Side-chain swaps in a nanobody designed against a Streptomyces protein

The target is a multiprotein-bridging factor 1 family protein from Streptomyces, possibly just one domain of it.

Target sequence: MTEEQARGLGEYIKRLRESKGRGVRELARWSGLDAEVILRLESGHARHPRLDTLSSLASALEITLVDMLAESGQTTACGVPCIAAHLRQCYGHLPESVIREVEERVHRAASENDGVQQDLPPQQT

Starting nanobody (numbered sequentially along the chain, as is the target): QVQLQESGGGLVQSGGSLRLSCAASRNISIFNRMGWYRQAPGNQRELVASILSNGHIAYVDSVKGRFTISRDIAENTVYLQMNSLNPEDTAVYYCKGFEQYFLTASTYWGKGTQVTVSS

Predicted starting complex, target first:
Amino acid sequence: MTEEQARGLGEYIKRLRESKGRGVRELARWSGLDAEVILRLESGHARHPRLDTLSSLASALEITLVDMLAESGQTTACGVPCIAAHLRQCYGHLPESVIREVEERVHRAASENDGVQQDLPPQQT
Amino acid sequence: QVQLQESGGGLVQSGGSLRLSCAASRNISIFNRMGWYRQAPGNQRELVASILSNGHIAYVDSVKGRFTISRDIAENTVYLQMNSLNPEDTAVYYCKGFEQYFLTASTYWGKGTQVTVSS
């Protein structure tokens, strides 16, 4: 990611952690990450954070990985309609058809109450 | 939807043990985080123990060494083994599951089970 994106991600992580009343040491405990890893992320010095690191943080902070990436500096934020862009950025080895099918299934589930898929057979077009 | 049902609460003497169970209606491997919370009267719910999908386990300081969280994926059940209980552990204990997909997140709470530790 760019330097600006790394700053945005770090600022978002710090703001979210502080809004939940957690210190860096506490977040390290609940996420299973070293405090130094969290500090590097929050300061914007981690230009290539591992996906498993981001996933552990998202789980401990109880946010989606997409929310974390979308808030990382506004330049990568694309909201709900941009799931395909996030998949390409994070999972760039997936075939385009797989990315679109995942986007369609996730979007449908997210747009229905409680994620229930009722009377909506796969619509491939 | 996922339903979570706690069991195993009750009355126990100080120094005793209880094992709480949280049975899920779906495969618990879908949860990015499962945890046990407790709430004493007049207090906010407190996170007591959690387990992440990658297997990382953590505890609040007041229960370290006394409580053990575990999960049995085949039984779709999360456990909290509570040893060396003291009256300060008295609370309603809640199971929580946090599931996320790319665009959405869902939080599931059990109804709670009362744990009462007599002195």

All structures here are computed, and the effect of each swap is inferred from those predictions rather than measured.

Should L52→I/A58→P be considered a predicted gain-of-binding mutant?

Result: No, it is predicted to lose binding, and the starting design remains the parent sequence. Both swaps are in the binder's CDR2, where L52 rests against the target's S31 and A58 against its R29 and W30, all in a helix. The mutant cannot be placed reliably. Isoleucine branches nearer the backbone and proline restricts the backbone itself, so either could disturb the fit.

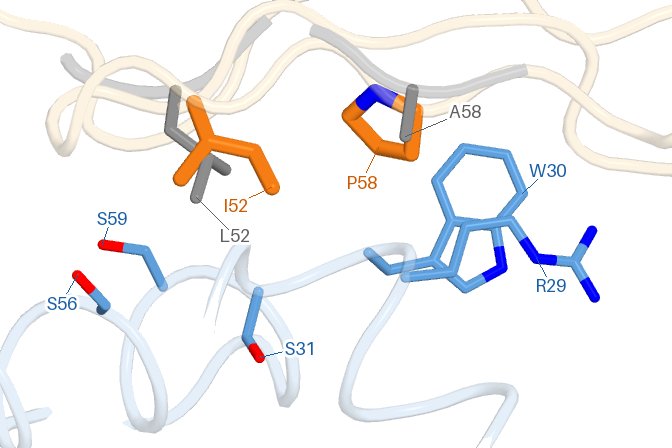
L52→I/A58→P laid onto the parent's pose near the target's R29, W30 and S31, with old side chains gray, new ones orange and target residues blue. In every panel, a dashed line is a polar contact in that particular model; some don't hold up in repeat predictions, and the text doesn't count them.

Is L52→F/K96→G/L103→I/T104→I likely to strengthen binding?

Result: No, it is predicted to weaken it greatly, and the parent sequence stays. In CDR3, glycine removes the charge with which K96 forms a salt bridge to the target's E62. The other swaps reshape the binder's contacts with S31 (from L52), V66 and V80 (from L103) and, marginally, T64 (from T104). The salt bridge is a plausible loss, but no dependable pose emerges to confirm it.

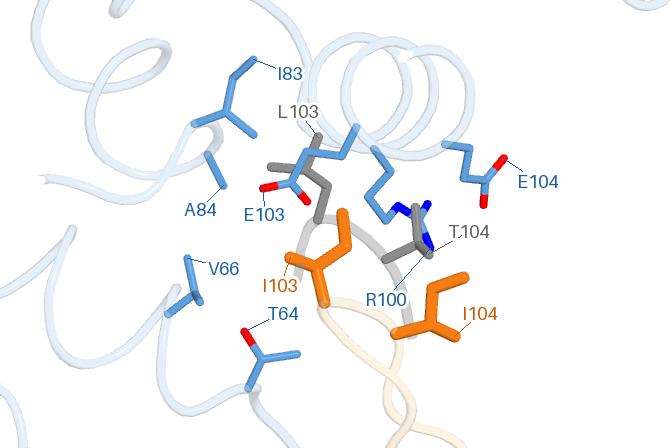
L103→I/T104→I, with target residues including T64, V66 and I83.

What is the predicted binding outcome of L103→Y?

Result: An improvement, and this mutant becomes the parent sequence. In CDR3, leucine lies against the target's V66 and V80, whereas tyrosine only grazes T64, V66 and E101 in a shifted pose. A ring with a polar tip could suit such mixed greasy and polar surroundings, though these light contacts do not explain the gain.

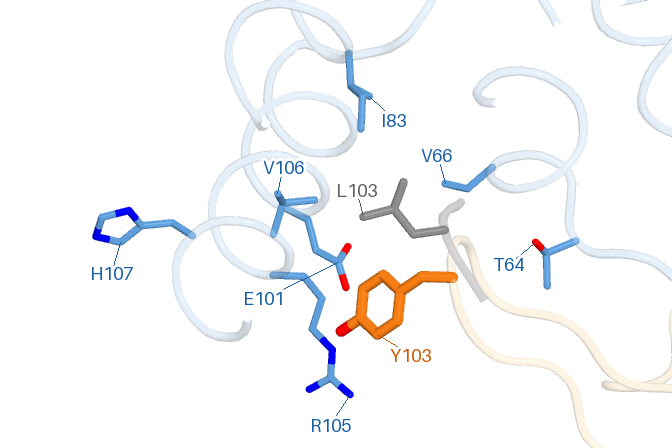
L103→Y, with target residues including T64, V66, E101 and R105.

Would L52→Q/F98→T/Y101→P/Y103→T be expected to make the binder better?

Result: Probably not; it looks far worse, so the parent sequence is kept. Threonine strips away the CDR3 ring of F98, which covers the target's loop residues E62 and I63. The mutant also loses the new tyrosine, puts a polar group opposite the target's S31 and adds proline where Y101 has no stable contact. Its placement is too uncertain to divide the blame.

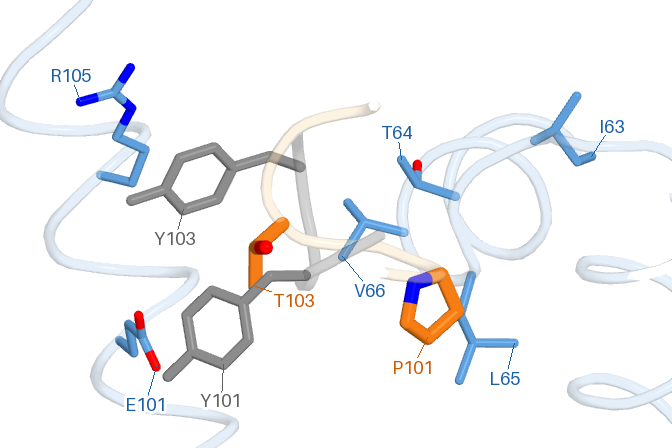
Y101→P/Y103→T laid onto the parent's pose, near the target's T64, V66 and E101.

Is the Y59→R/Y103→L mutant predicted to bind the target worse?

Result: Yes, much worse, with no trustworthy pose, and it is dropped. The binder's Y59, in CDR2, only brushes the target's R29 and W30, and arginine brings a like charge toward R29. Restoring leucine at 103 also undoes the earlier gain. Either swap may contribute.

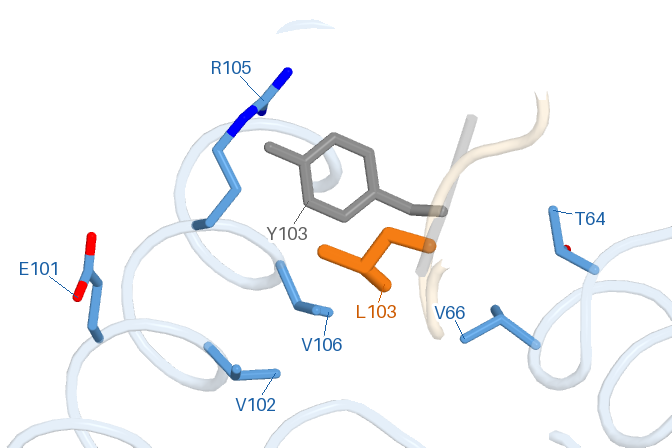
Y103→L, with target residues including T64, V66 and V106.

Would A58→G strengthen the binder's modelled grip on the target?

Result: No, predicted binding stays roughly where it was, and the parent sequence keeps alanine. Without the methyl group, close contact with the target's R29 and W30 fades to a light touch. That small piece of buried surface seems dispensable.

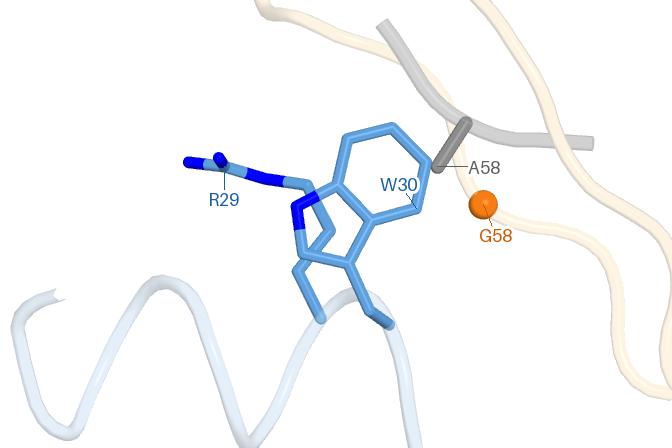
A58→G beside the target's R29 and W30.

Should N32→I/S50→G/Y59→R/F102→E be expected to gain binding?

Result: No, the predicted loss is large, and the parent sequence stands. The binder's S50 gives up its side chain against the target's W30, and F102, now lying on the target's V98, becomes charged. N32 in CDR1 has only slight contact with the target's S59, as Y59 has with R29 and W30. Losing the packing on W30 or V98 could matter, but there is no reliable complex to inspect.

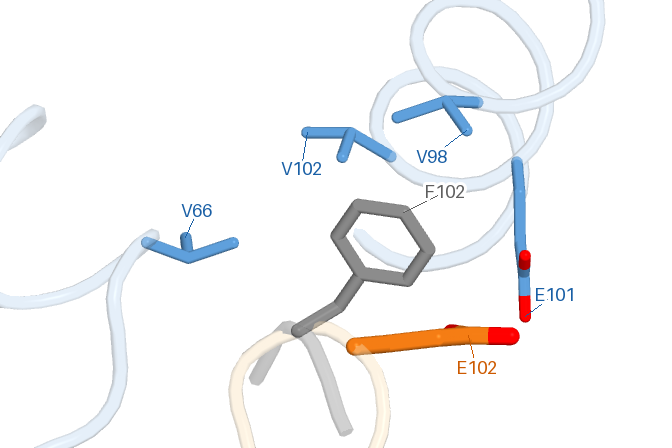
F102→E laid onto the parent's pose, near the target's V66, V98, E101 and V102.

Is L52→I on its own likely to strengthen binding?

Result: No, it is predicted to weaken it sharply, and leucine stays. Leucine sits snugly on the target's S31, while isoleucine only skims W30 and S31. The binder's F102 gains a backbone hydrogen bond to the target's V66 and contact with I83, evidently without compensating. Since the two side chains are isomers, shape seems to matter here beyond greasiness. This swap could also account for the loss with L52→I/A58→P, leaving proline's effect unknown.

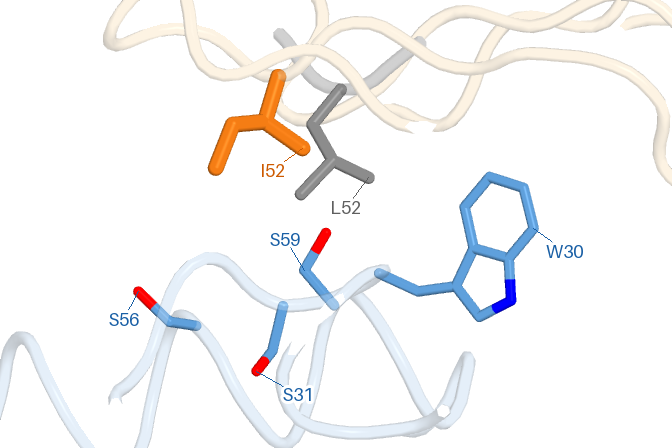
L52→I beside the target's W30, S31, S56 and S59.

What binding outcome is computed for Y59→R/F102→Q?

Result: No meaningful shift, so neither swap is kept. The pose moves, the binder's R59 makes a backbone hydrogen bond to the target's R29, and its Q100 bonds to the backbone of the target's L65. Q102 trades phenylalanine's contact with V98 for a faint one with V66. Arginine at 59 is therefore tolerable in this pairing, and charge repulsion alone is a poor explanation for the earlier losses involving it.

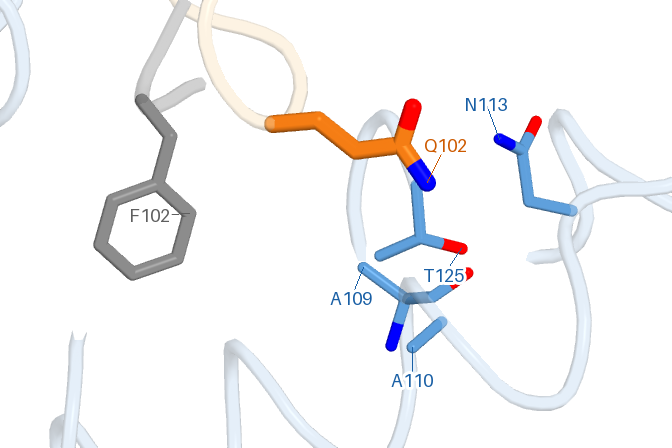
F102→Q with the parent laid onto the new pose, near the target's A109, A110, N113 and T125.

Would E99→L/F102→G be predicted to make the binder better?

Result: Probably, yes, and both swaps enter the parent sequence. Binder position 99 has no lasting target contact before or after. G102 gives up the ring's contact with the target's V98 and just brushes T64 and V66, while neighboring Y103 now settles against the target's V66, I83 and V106. Glycine may let CDR3 bend to seat the tyrosine, but removing the charge at 99 could also contribute.

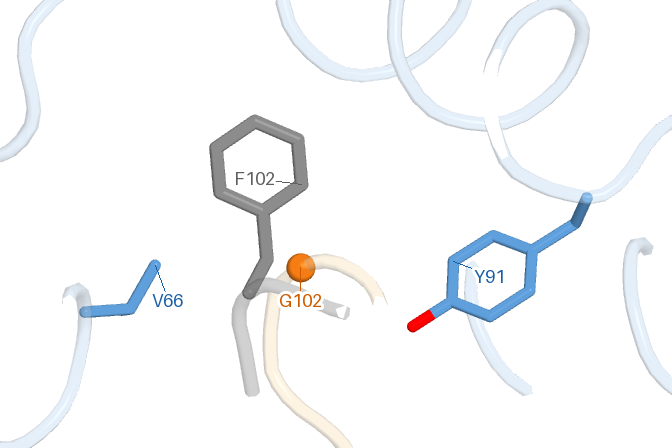
F102→G with the parent laid onto the new pose, near the target's V66 and Y91.

Is the H56→R/A58→Q/F98→N/Y101→N mutant expected to bind worse?

Result: Yes, far worse, and the parent sequence is unchanged. In CDR2, H56 hydrogen-bonds to the backbone of the target's R29 and G32 and nestles against S31 and G32, a geometry that a long arginine may not reproduce. Glutamine could crowd the target's W30, and asparagine removes the F98 ring from E62 and I63; Y101 has no regular contact to lose. With no credible pose, these remain possibilities.

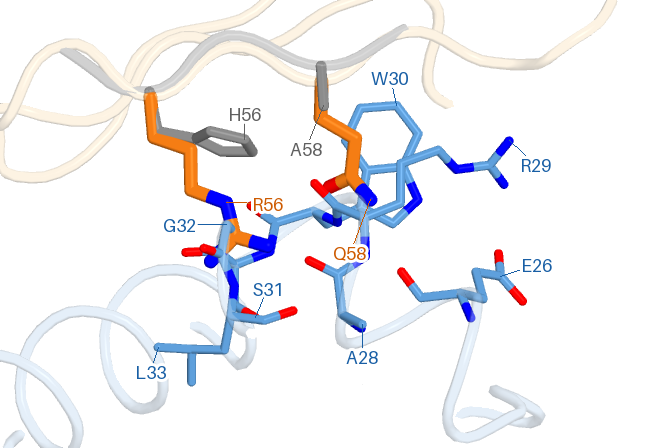
H56→R/A58→Q laid onto the parent's pose, near the target's R29, W30, S31 and G32.

Would L52→T/Y103→E strengthen the predicted grip?

Result: No, it greatly weakens the modelled grip and is set aside. Threonine branches next to the backbone, like the isoleucine that fits poorly against the target's S31. Glutamate replaces a ring lying on the target's V66, I83 and V106, a greasy patch that offers little to a charge. Both are plausible causes, and the pose is unresolved.

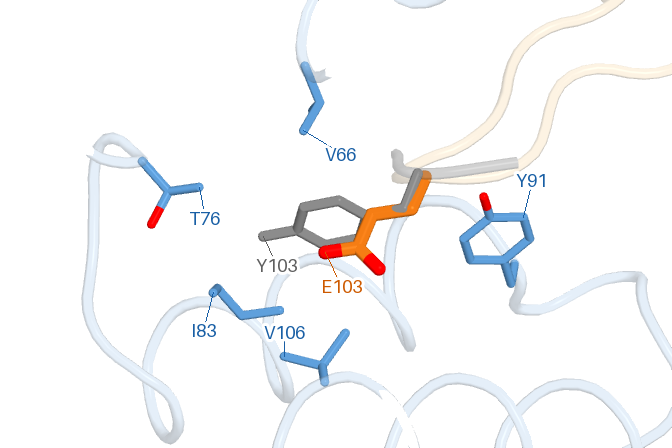
Y103→E laid onto the parent's pose, with target residues including V66, I83 and V106.

Should H56→N/A58→M/Y59→S/Y103→Q count as a predicted gain in binding?

Result: No, a large loss is predicted, and the parent sequence carries on. Asparagine can form hydrogen bonds but lacks histidine's ring against the target's S31 and G32. Methionine adds bulk beside R29 and W30, serine shortens a side chain that hardly meets them, and glutamine removes the ring from the V66 patch. The mutant finds no convincing placement, so no single cause stands out.

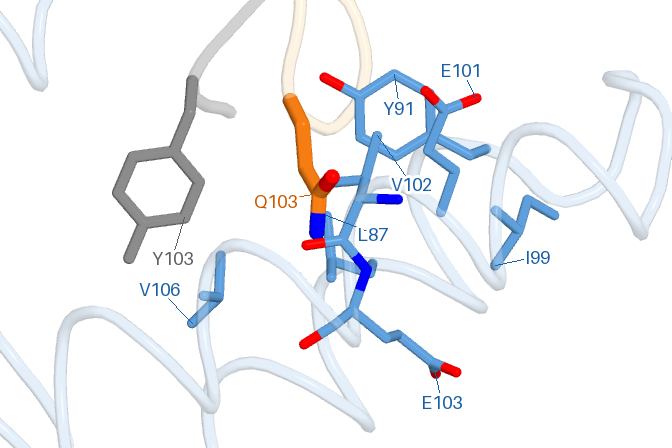
Y103→Q laid onto the parent's pose, with target residues including Y91, V102 and V106.

Is L52→R/Y59→M/Y101→M/Y103→M likely to strengthen binding?

Result: No, predicted binding falls steeply, and none of the swaps is retained. The binder's Y59 and Y101 make little or no contact, so suspicion falls on the charged arginine opposite the target's S31 and on flexible methionine replacing the flat ring on V66, I83 and V106. The pose is too doubtful to check either idea.

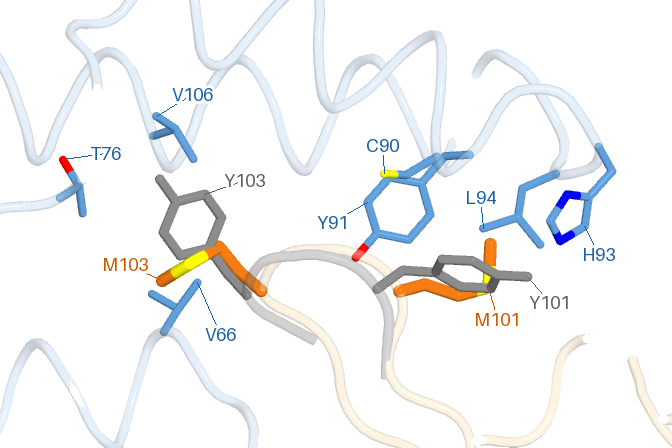
Y101→M/Y103→M laid onto the parent's pose, with target residues including V66, Y91 and V106.

What is the predicted outcome of A58→G in the current parent sequence?

Result: No meaningful shift, and alanine stays. Contact with the target's R29 and W30 again thins out. This time the pose moves and the binder's framework residue V60 comes to rest on W30, perhaps making up for the missing methyl group.

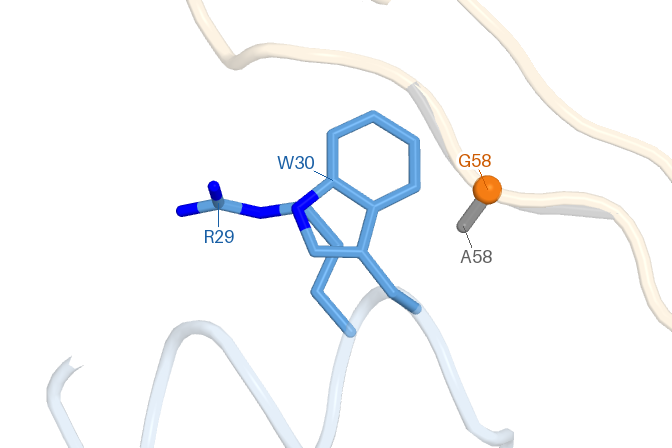
A58→G with the parent laid onto the new pose, beside the target's R29 and W30.

Would I57→R be expected to make the binder better?

Result: Probably not; it looks unchanged and is not adopted. Neither side chain at this CDR2 position keeps contact with the target. As the pose shifts, the binder's Y101 gains contact with the target's A110, while its R33 loses a hydrogen bond to the A60 backbone and its Y103 leaves V106. These indirect changes may roughly cancel.

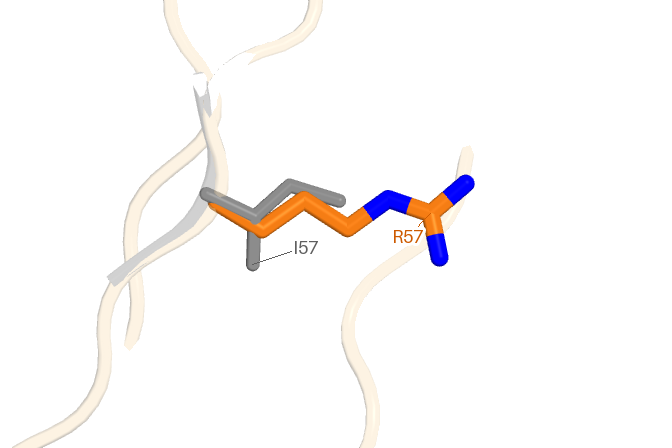
I57→R with the parent laid onto the new pose, where no target residue is close enough to be drawn.

Is the R33→K/Q100→A/Y101→E/S106→H mutant predicted to bind worse?

Result: No, better, and it becomes the parent sequence. In CDR1, lysine keeps arginine's packing and salt bridge with the target's E62, although it loses the hydrogen bond to the A60 backbone and sits near the like charge of R22. In CDR3, A100 meets the target's T64 as glutamine does, and positions 101 and 106 still have no steady contact. The pose shifts, and the binder's L52 now also reaches the target's S59. Better seating of that leucine may help, but no one swap can take the credit.

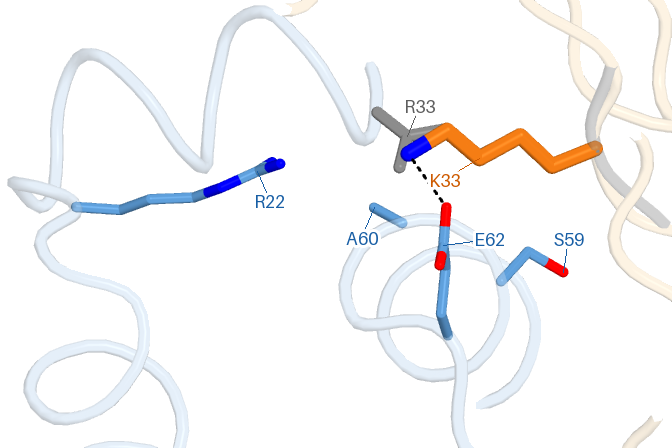
R33→K with the parent laid onto the new pose, near the target's R22, S59, A60 and E62.

Would Y59→Q strengthen the binder's computed grip?

Result: No, predicted binding stays about level, so tyrosine remains. Both side chains only skirt the target's R29 and W30, suggesting that the ring contributes little here.

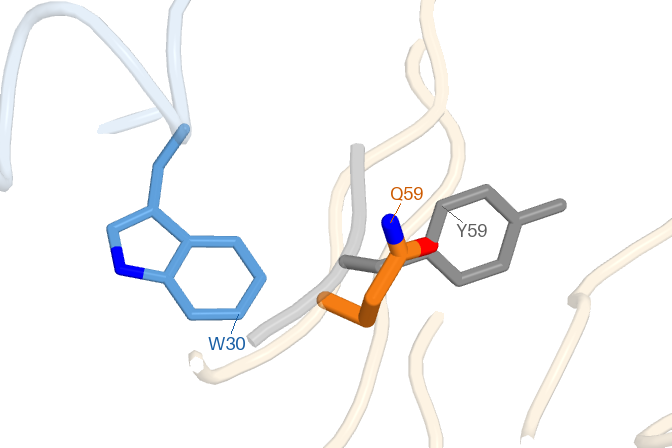
Y59→Q beside the target's W30.

The best design overall carries R33→K/E99→L/Q100→A/Y101→E/F102→G/L103→Y/S106→H. It is predicted to bind far better than the starting nanobody, with a confidently modelled interface.

Final sequence: QVQLQESGGGLVQSGGSLRLSCAASRNISIFNKMGWYRQAPGNQRELVASILSNGHIAYVDSVKGRFTISRDIAENTVYLQMNSLNPEDTAVYYCKGFLAEGYTAHTYWGKGTQVTVSS

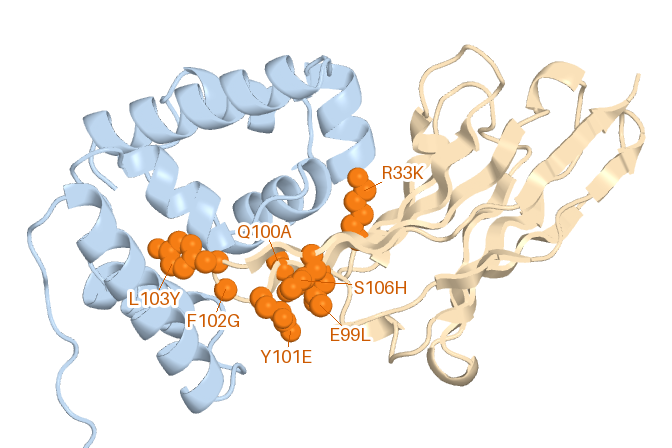
The whole final complex, with the target pale blue, the binder pale orange and side chains that differ from the start as orange spheres.

Around the target's R29, W30, S31 and G32, the predictions favor keeping the original binder surface. L47, S50, A58 and V60 surround W30, D61 forms a salt bridge with R29, and H56 hydrogen-bonds to the target backbone. Leucine at 52 fits against S31 and S59, with N54 bonding to S56 nearby. Every mutant that replaces this leucine fares worse, though only isoleucine is tested alone. Position 58 tolerates alanine or glycine, and 57 and 59 show some latitude.

At the target's E62 loop, the favored design supplies positive charge from K33 and K96, a hydrogen bond from Y37 and the ring of F98 over E62 and I63, while a small A100 suffices against T64. Further along CDR3, the predictions favor tyrosine at 103, which finally lies against the target's V66 and R105 and hydrogen-bonds to the R105 backbone. Glycine at 102 does well alongside leucine at 99.

The predictions argue most directly against isoleucine at binder position 52 and against giving up Y103. Replacing H56, K96 or F98, or enlarging A58, also looks risky, though that evidence comes only from mutants carrying several swaps.